# Fitting a nanobody to a helical patch of a DRTGG domain

The site on this bacterial DRTGG domain-containing protein poses a mixed chemical problem. Its helices display oily side chains beside charged ones, so a binder must cover the former without stranding the latter away from water.

Target sequence: MKISEIKEILKGRMLCGEDRMDAVIVAGGAADLMEDVLAAAAKGCVLLTGVTTDHVIRTSKIVGVETIVIVRGKNPPKEFIEMAKSFEIPLMVTEYSLFVACGRLYMNGIRGLDGSW

Starting nanobody (VHH): QVQLVESGGGMVQPGGSLRLSCAASGFSISTGFLSWVRRAPGKGPEWVSDIYVPKDETWYADSVKGRFTISRDNAKNTLYLQMNSLKPEDTALYYCARFDISYPTGFEHWGQGTQVTVSS

A model of the two together, with the target as the first chain:
């Protein structure tokens, strides 16, 4: 599934990385607590989260997260967007809650990296 | 025993230059993210720059891009911030930090900071 398809499914608004919309996602991960983001994030994944700290950006770079989706229509801090753009990590916002966003991607074929939560 | 000690701050006129140093002990600067963060009076912390080692990929806040350069010297276990074309809005206490992915805030250890004051 491409980032462009994720944007369509989630009715997302891109904050940066519109030049990478053809990148392919191999799995999904989701968390609302920073310590759980470490368990949810994986190489080549879409990360769905309500956490908007710069820790998320650095973790995503280290792990190889392909794109980040901020849920519940939250406006990330300017610094978060600036870092995502600088690190070249595609970033979008969806109005959907975490559960609904995950459910929409799951119904469209996205799975966890190893089939576990 | 992880320690970070910043130095090289001072007073400088607008347009001037300073080089900040961050001497690390208790760990090697050979892997991971190392960061410069600043805090202006009455404001919260503001990200300035990252370096990701060992490939030395670098990133900068828009407010400093083109003026500041982050670098390191492995032999001295020291991180640097070269600051050129300084502006009054660069006035702040500058800290270095090592990113720790397992720590919830991302940074467990900070130095005392070094003061940079840009005024005529």
């Amino acid at each position: 599934m491409k980032i462009s398809e994720i944007k369509e499914i989630l009715k997302g608004r891109m904050l940066c990385g519109e030049d990478r919309m053809d990148a392919v996602i191999v799995a999904g991960g989701a968390a609302d607590l920073m310590e759980d983001v470490l368990a949810a994030a994986a190489k080549g994944c879409v990360l769905l989260t309500g956490v908007t700290t710069d820790h998320v950006i650095r973790t995503s770079k280290i792990v190889g997260v392909e794109t980040i989706v901020i849920v519940r229509g939250k406006n990330p801090p300017k610094e978060f967007i600036e870092m995502a753009k600088s690190f070249e990590i595609p970033l979008m916002v969806t109005e959907y809650s975490l559960f609904v966003a995950c459910g929409r991607l799951y119904m469209n074929g996205i799975r966890g990296l190893d089939g576990s939560w | 025993q992880v320690q970070l000690v910043e130095s090289g701050g001072g007073m400088v006129q607008p347009g001037g230059s300073l080089r900040l140093s961050c001497a690390a002990s208790g760990f090697s600067i050979s892997t991971g993210f190392l960061s410069w963060v600043r805090r202006a009076p009455g404001k919260g912390p503001e990200w300035v720059s990252d370096i990701y080692v060992p490939k030395d990929e670098t990133w900068y806040a828009d407010s400093v891009k083109g003026r500041f350069t982050i670098s390191r010297d492995n032999a001295k276990n020291t991180l640097y911030l070269q600051m050129n074309s300084l502006k009054p809005e660069d006035t702040a206490l500058y800290y270095c930090a090592r990113f720790d992915i397992s720590y919830p805030t991302g940074f467990e250890h900070w130095g005392q900071g070094t003061q940079v004051t840009v005024s005529s």

Numbering is sequential along each chain. All structures and outcomes come from computational predictions assessed at the interface, not from measurements. Each round mutates the parent sequence, meaning the best design so far, and residues belong to the binder unless marked as the target's.

## The aromatic centre and its surroundings

Round 1. True or false: F33Y with I101E strengthens predicted binding.

Prediction: False; binding gets far weaker. In the parent, F33 of CDR1 lies against target R58, K61, I62 and F87, while I101 of CDR3 meets target L38, T59 and I62. The variant has no reliable pose, perhaps because a hydroxyl and a charge are costly to bury.

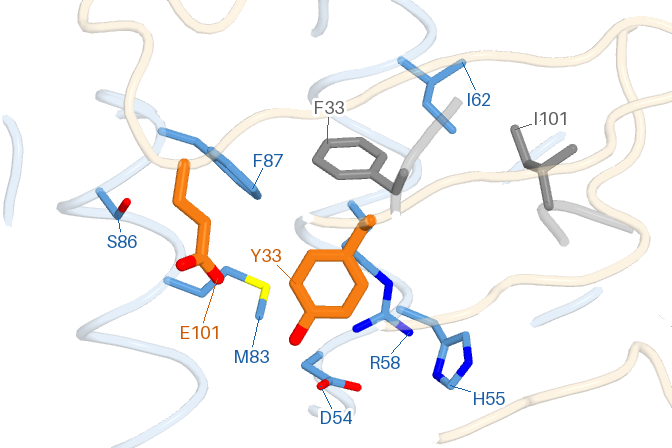
F33Y and I101E near target R58, I62 and F87, with old side chains gray, new ones orange and target residues blue. Throughout, dashed lines are the polar contacts of just the one model drawn; the text counts only contacts that most of the models share.

Round 2. Would W59V with I101L strengthen the modelled grip?

Prediction: No, it weakens the grip greatly. W59 in CDR2 covers target K61, S86 and F87 and hydrogen-bonds to that serine's backbone. Valine lacks both the ring and its donor, and leucine reshapes position 101. Either could explain why docking becomes uncertain.

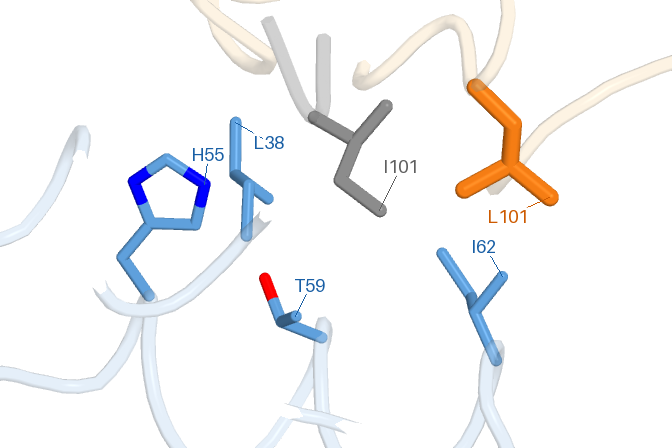
I101L overlaid on the parent pose, beside target L38, T59 and I62.

Round 3. In predicted binding, is D50Y with F99Y an improvement or a regression?

Prediction: A large regression. D50 in CDR2 forms a salt bridge with target R58, and F99 in CDR3 rests against target H55, R58 and I62. No dependable complex emerges, plausibly because the arginine loses its counter-charge while both partners grow.

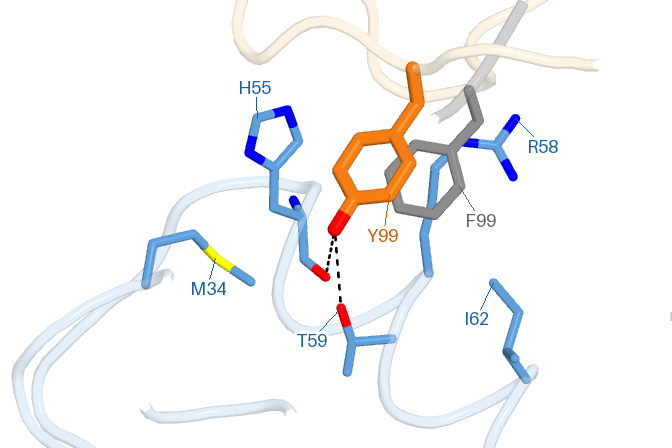
F99Y beside target H55, R58 and I62.

Round 4. Pick the word for predicted binding after S102Y with E108S: stronger or weaker?

Prediction: Stronger, and both CDR3 mutations join the parent sequence. Position 102 only grazes target L38 before and after, and position 108 makes no lasting contact either way. W59 even loses its hydrogen bond to target S86, so the contacts do not explain the gain.

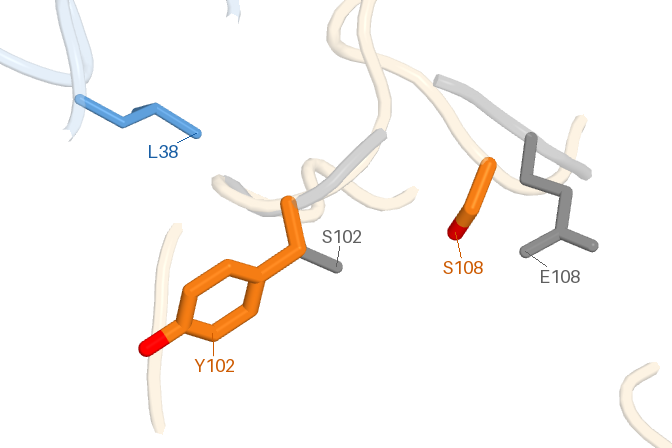
S102Y and E108S, with target L38.

Round 5. Will D50W with Y52N let the modelled binder engage more strongly?

Prediction: No, much less strongly. Tryptophan cannot keep the salt bridge from D50 to target R58, and asparagine lacks the CDR2 ring that Y52 sets against target I62. Either loss may leave the binder without a clear placement.

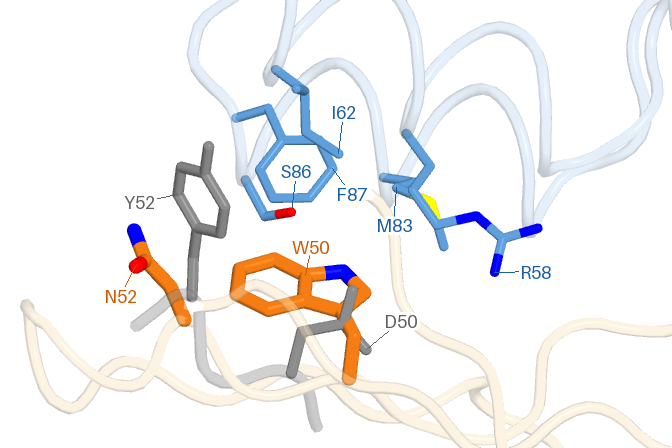
D50W and Y52N near target R58, I62 and F87.

Round 6. What is the net effect of F33Y with F99Y on computed binding?

Prediction: A large net loss. Both phenylalanines contact target R58 and I62, and adding just two hydroxyls leaves no trustworthy pose. At least one ring probably sits where there is little room for a polar group.

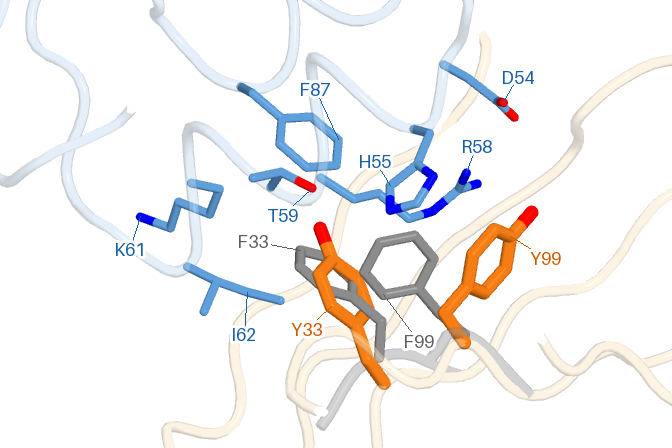
F33Y and F99Y overlaid on the parent pose, around target R58 and I62.

## CDR3 and its CDR1 neighbours

Round 7. True or false: I101S with P104T improves predicted binding.

Prediction: False; binding falls sharply. I101 and P104 both hydrogen-bond through their backbones to target H55. Serine gives up nonpolar surface and threonine may loosen the loop, which could explain the unsettled pose.

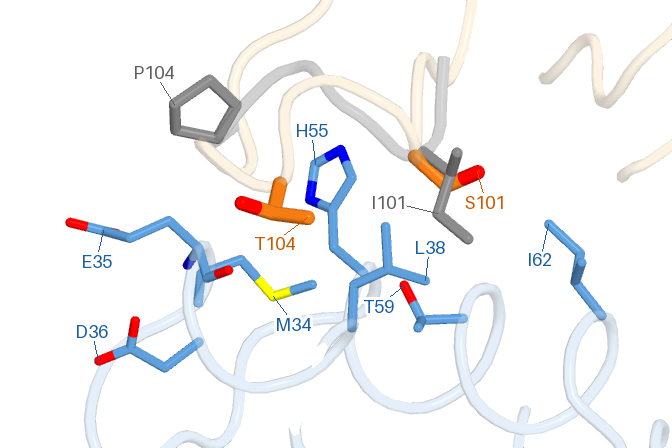
I101S and P104T near target L38, H55 and T59.

Round 8. Would I101L with F107P tighten the predicted grip?

Prediction: No, it weakens the grip. Leucine still meets target I62 but loses target L38, T59 and the bond to target H55. Proline drops the contact F107 makes with target R58. Elsewhere, Y60 gains a backbone bond to target S86 and P104 reaches target M34, but F33, W47 and D62 each lose some packing, suggesting a shifted fit.

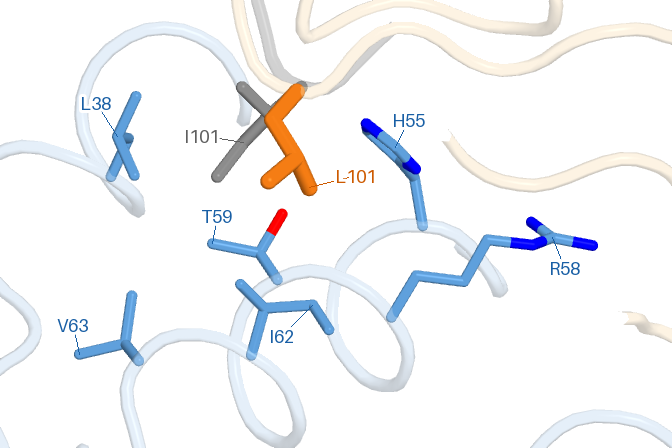
I101L among target L38, H55, T59 and I62.

Round 9. Is F33R with I101T an improvement or a regression in modelled binding?

Prediction: A severe regression. Arginine puts a positive charge where F33 touches target R58 and K61, while threonine brings a hydroxyl to the nonpolar contacts of I101. Repulsion and poorer packing may both prevent a convincing complex.

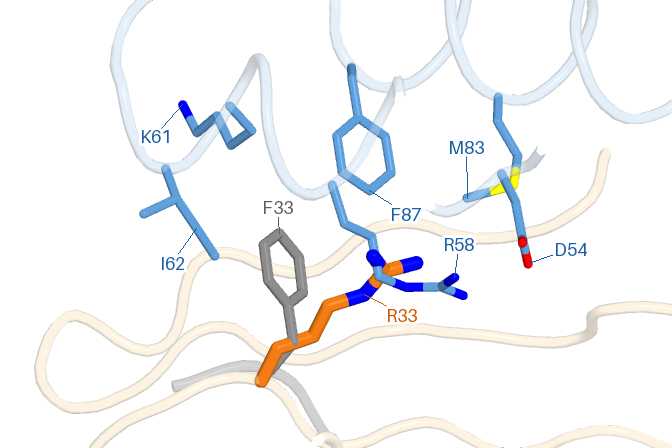
F33R overlaid on the parent pose, near target R58, K61 and F87.

Round 10. Stronger or weaker: which describes predicted binding for F99E with I101S?

Prediction: Far weaker. Glutamate could in principle pair with target R58, yet no reliable pose appears. The likely cost is stripping two hydrophobic side chains from target I62.

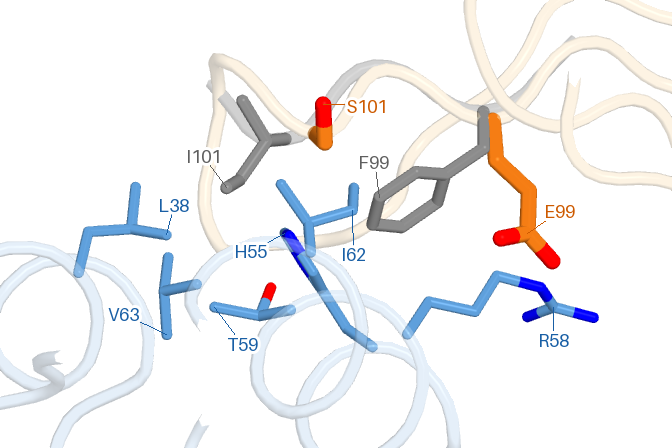
F99E and I101S overlaid on the parent pose, by target H55, R58 and I62.

Round 11. Will F33V with S35A make computed engagement stronger?

Prediction: No, much weaker. S35 in CDR1 only brushes target R58, whereas F33 spans the middle of the site. With both shortened, the placement is uncertain. Valine may lack the ring's reach, though its effect is not isolated.

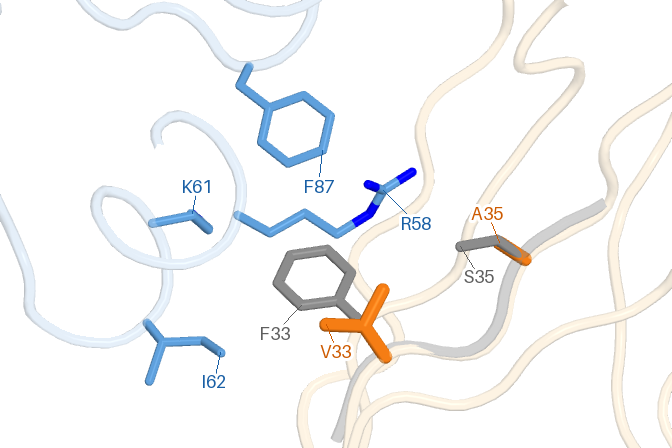
F33V and S35A overlaid on the parent pose, by target R58, I62 and F87.

Round 12. What net change in predicted binding follows S35V with I101L?

Prediction: A heavy loss. Valine adds bulk near target R58, leucine alters the branching near target T59, and docking becomes unreliable. Since the I101L variant of round 8 keeps a pose, S35V probably contributes.

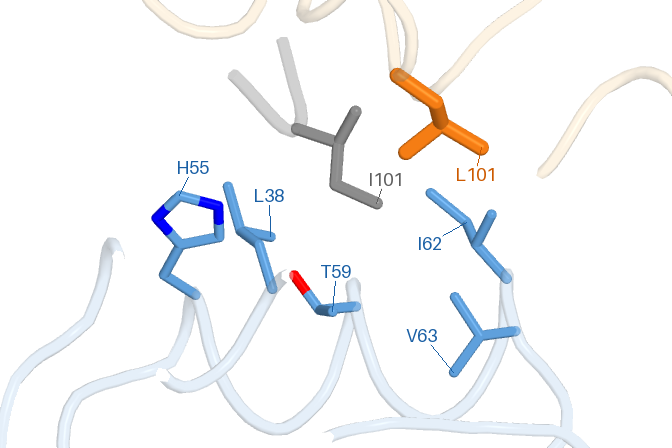
I101L overlaid on the parent pose, facing target L38, T59 and I62.

## The loops around target H55, K61 and I62

Round 13. True or false: D56N with Y103S strengthens modelled binding.

Prediction: True, binding improves, and both mutations carry forward. Position 56 in CDR2 has no stable contact in either form. Y103 and P104 in the parent bond through their backbones to target H55, but the variant loses both bonds, and S103 merely skims that histidine. F33 also leaves target K61. Y60 gains a backbone bond to target S86, which may compensate, but the contacts give no clear explanation.

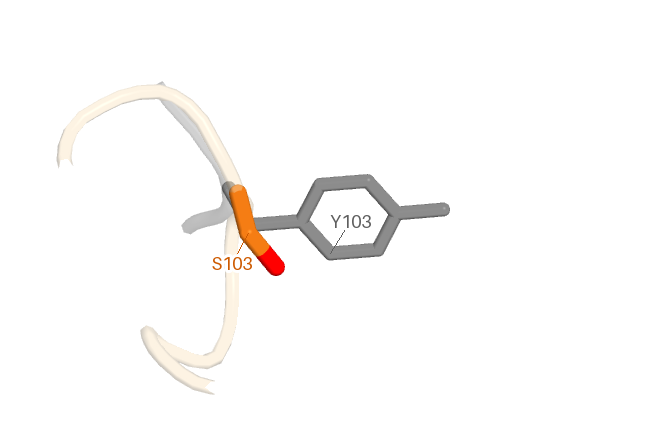
Y103S, with no target residue near enough to draw.

Round 14. Would S28T with F33Q strengthen the computed hold?

Prediction: No, it weakens the hold greatly. Position 28 in CDR1 makes no steady contact before or after. Q33 only grazes target R58, I62 and F87, against which the ring packs, and E57 loses its salt bridge to target K61. The missing ring seems the likelier cause.

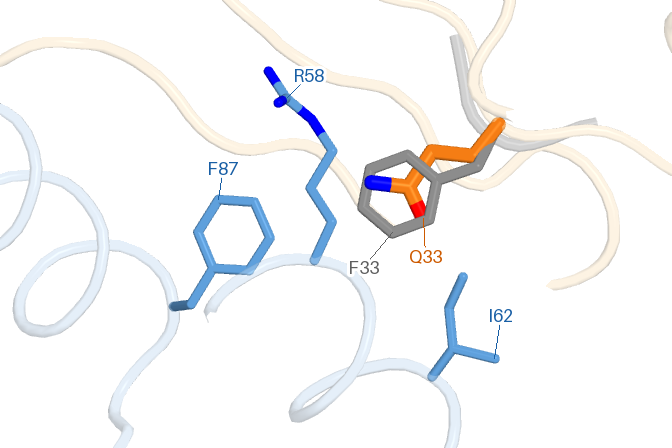
F33Q beside target R58, I62 and F87.

Round 15. For predicted binding, is G32A with K55R an improvement or a regression?

Prediction: An improvement, and both enter the parent sequence. K55 in CDR2 has no lasting contact, but R55 hydrogen-bonds to the backbone of target K61 and I62. Arginine's several donors suit backbone carbonyls and may outweigh the accompanying loss of the E57 salt bridge to target K61. Position 32 in CDR1 still makes no steady contact, although alanine could help indirectly.

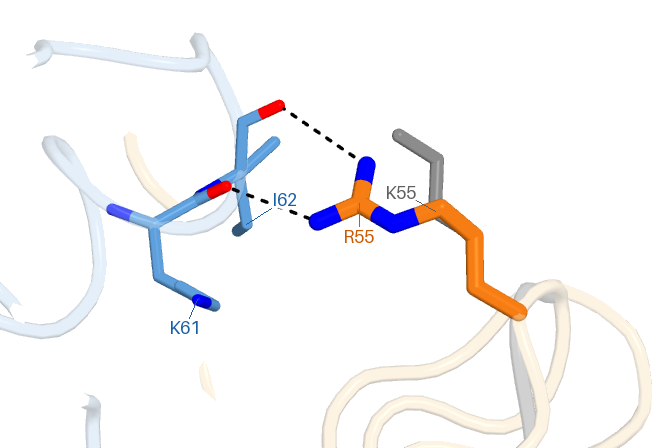
K55R beside target K61 and I62.

Round 16. Choose the word for modelled binding after F99P with S103K: stronger or weaker?

Prediction: Much weaker. Proline removes the ring lying against target H55, R58 and I62 and may distort CDR3, while lysine adds a charge near the same histidine. No credible pose remains.

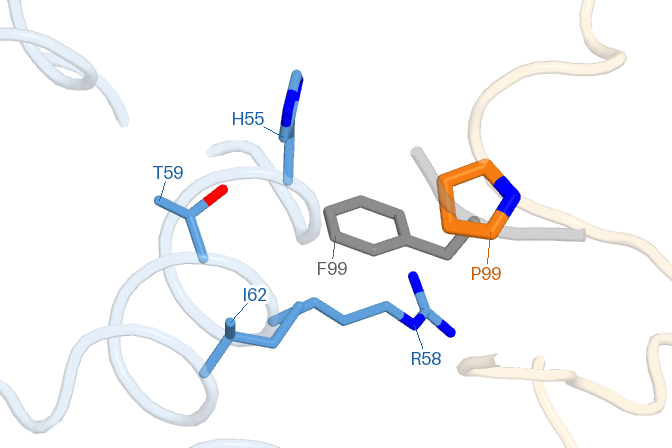
F99P overlaid on the parent pose, near target H55, R58 and I62.

Round 17. Will D50S with F99L give stronger predicted engagement?

Prediction: No, far weaker. Both parent residues contact target R58. Serine offers it no charge and leucine no aromatic face, which may be why the binder cannot be placed reliably.

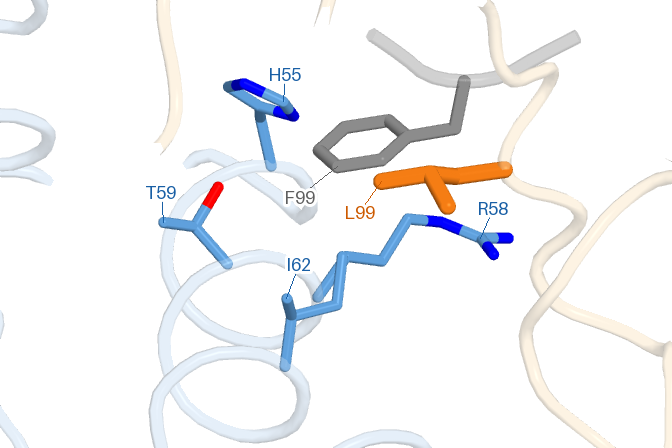
F99L beside target H55, R58 and I62.

Round 18. What is the net effect of F33T with R55F on expected binding?

Prediction: A large net loss. Threonine offers less surface to target R58, I62 and F87, and phenylalanine cannot donate the hydrogen bonds that R55 makes. Either change could account for the ill-defined complex.

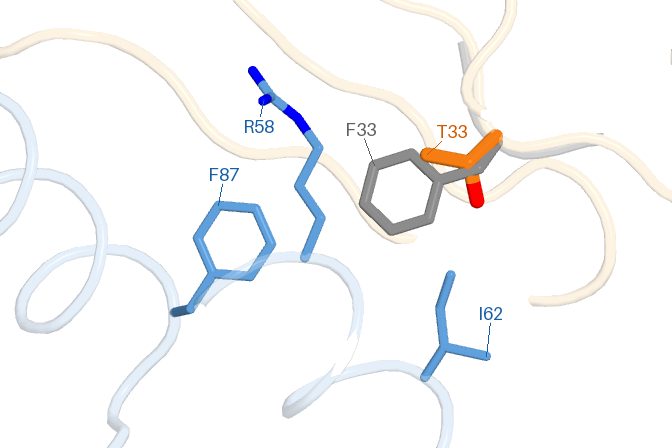
F33T beside target R58, I62 and F87.

## The whole interface

The best design carries G32A, K55R, D56N, S102Y, Y103S and E108S. It has a confidently modelled interface and is predicted to bind far better than the start.

Final sequence: QVQLVESGGGMVQPGGSLRLSCAASGFSISTAFLSWVRRAPGKGPEWVSDIYVPRNETWYADSVKGRFTISRDNAKNTLYLQMNSLKPEDTALYYCARFDIYSPTGFSHWGQGTQVTVSS

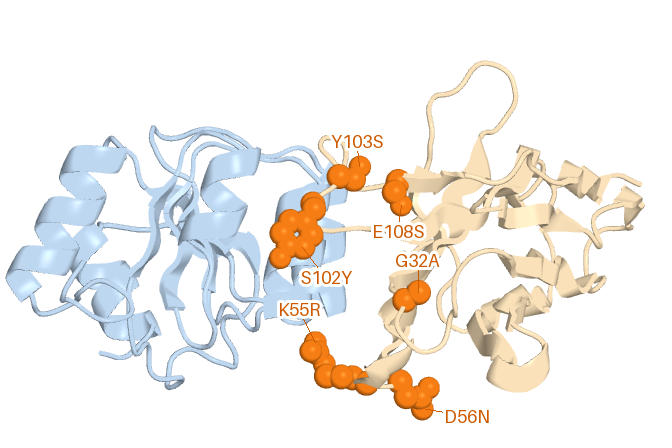
The final complex, with the target pale blue, the binder pale orange and side chains that differ from the start as orange spheres.

The predictions favor surrounding target R58 and I62 with phenylalanines at binder positions 33 and 99, supported by an acid at 50, aromatic rings at 52 and 107, and isoleucine at 101. W59 and framework W47 cover target F87. At the rim, they favor a hydrogen-bond donor such as arginine at 55.

They disfavor shrinking the central side chains, adding hydroxyls or charges to the central hydrophobic positions, and removing the counter-charge to target R58. Because the mutations come in pairs, each single-position preference remains an inference.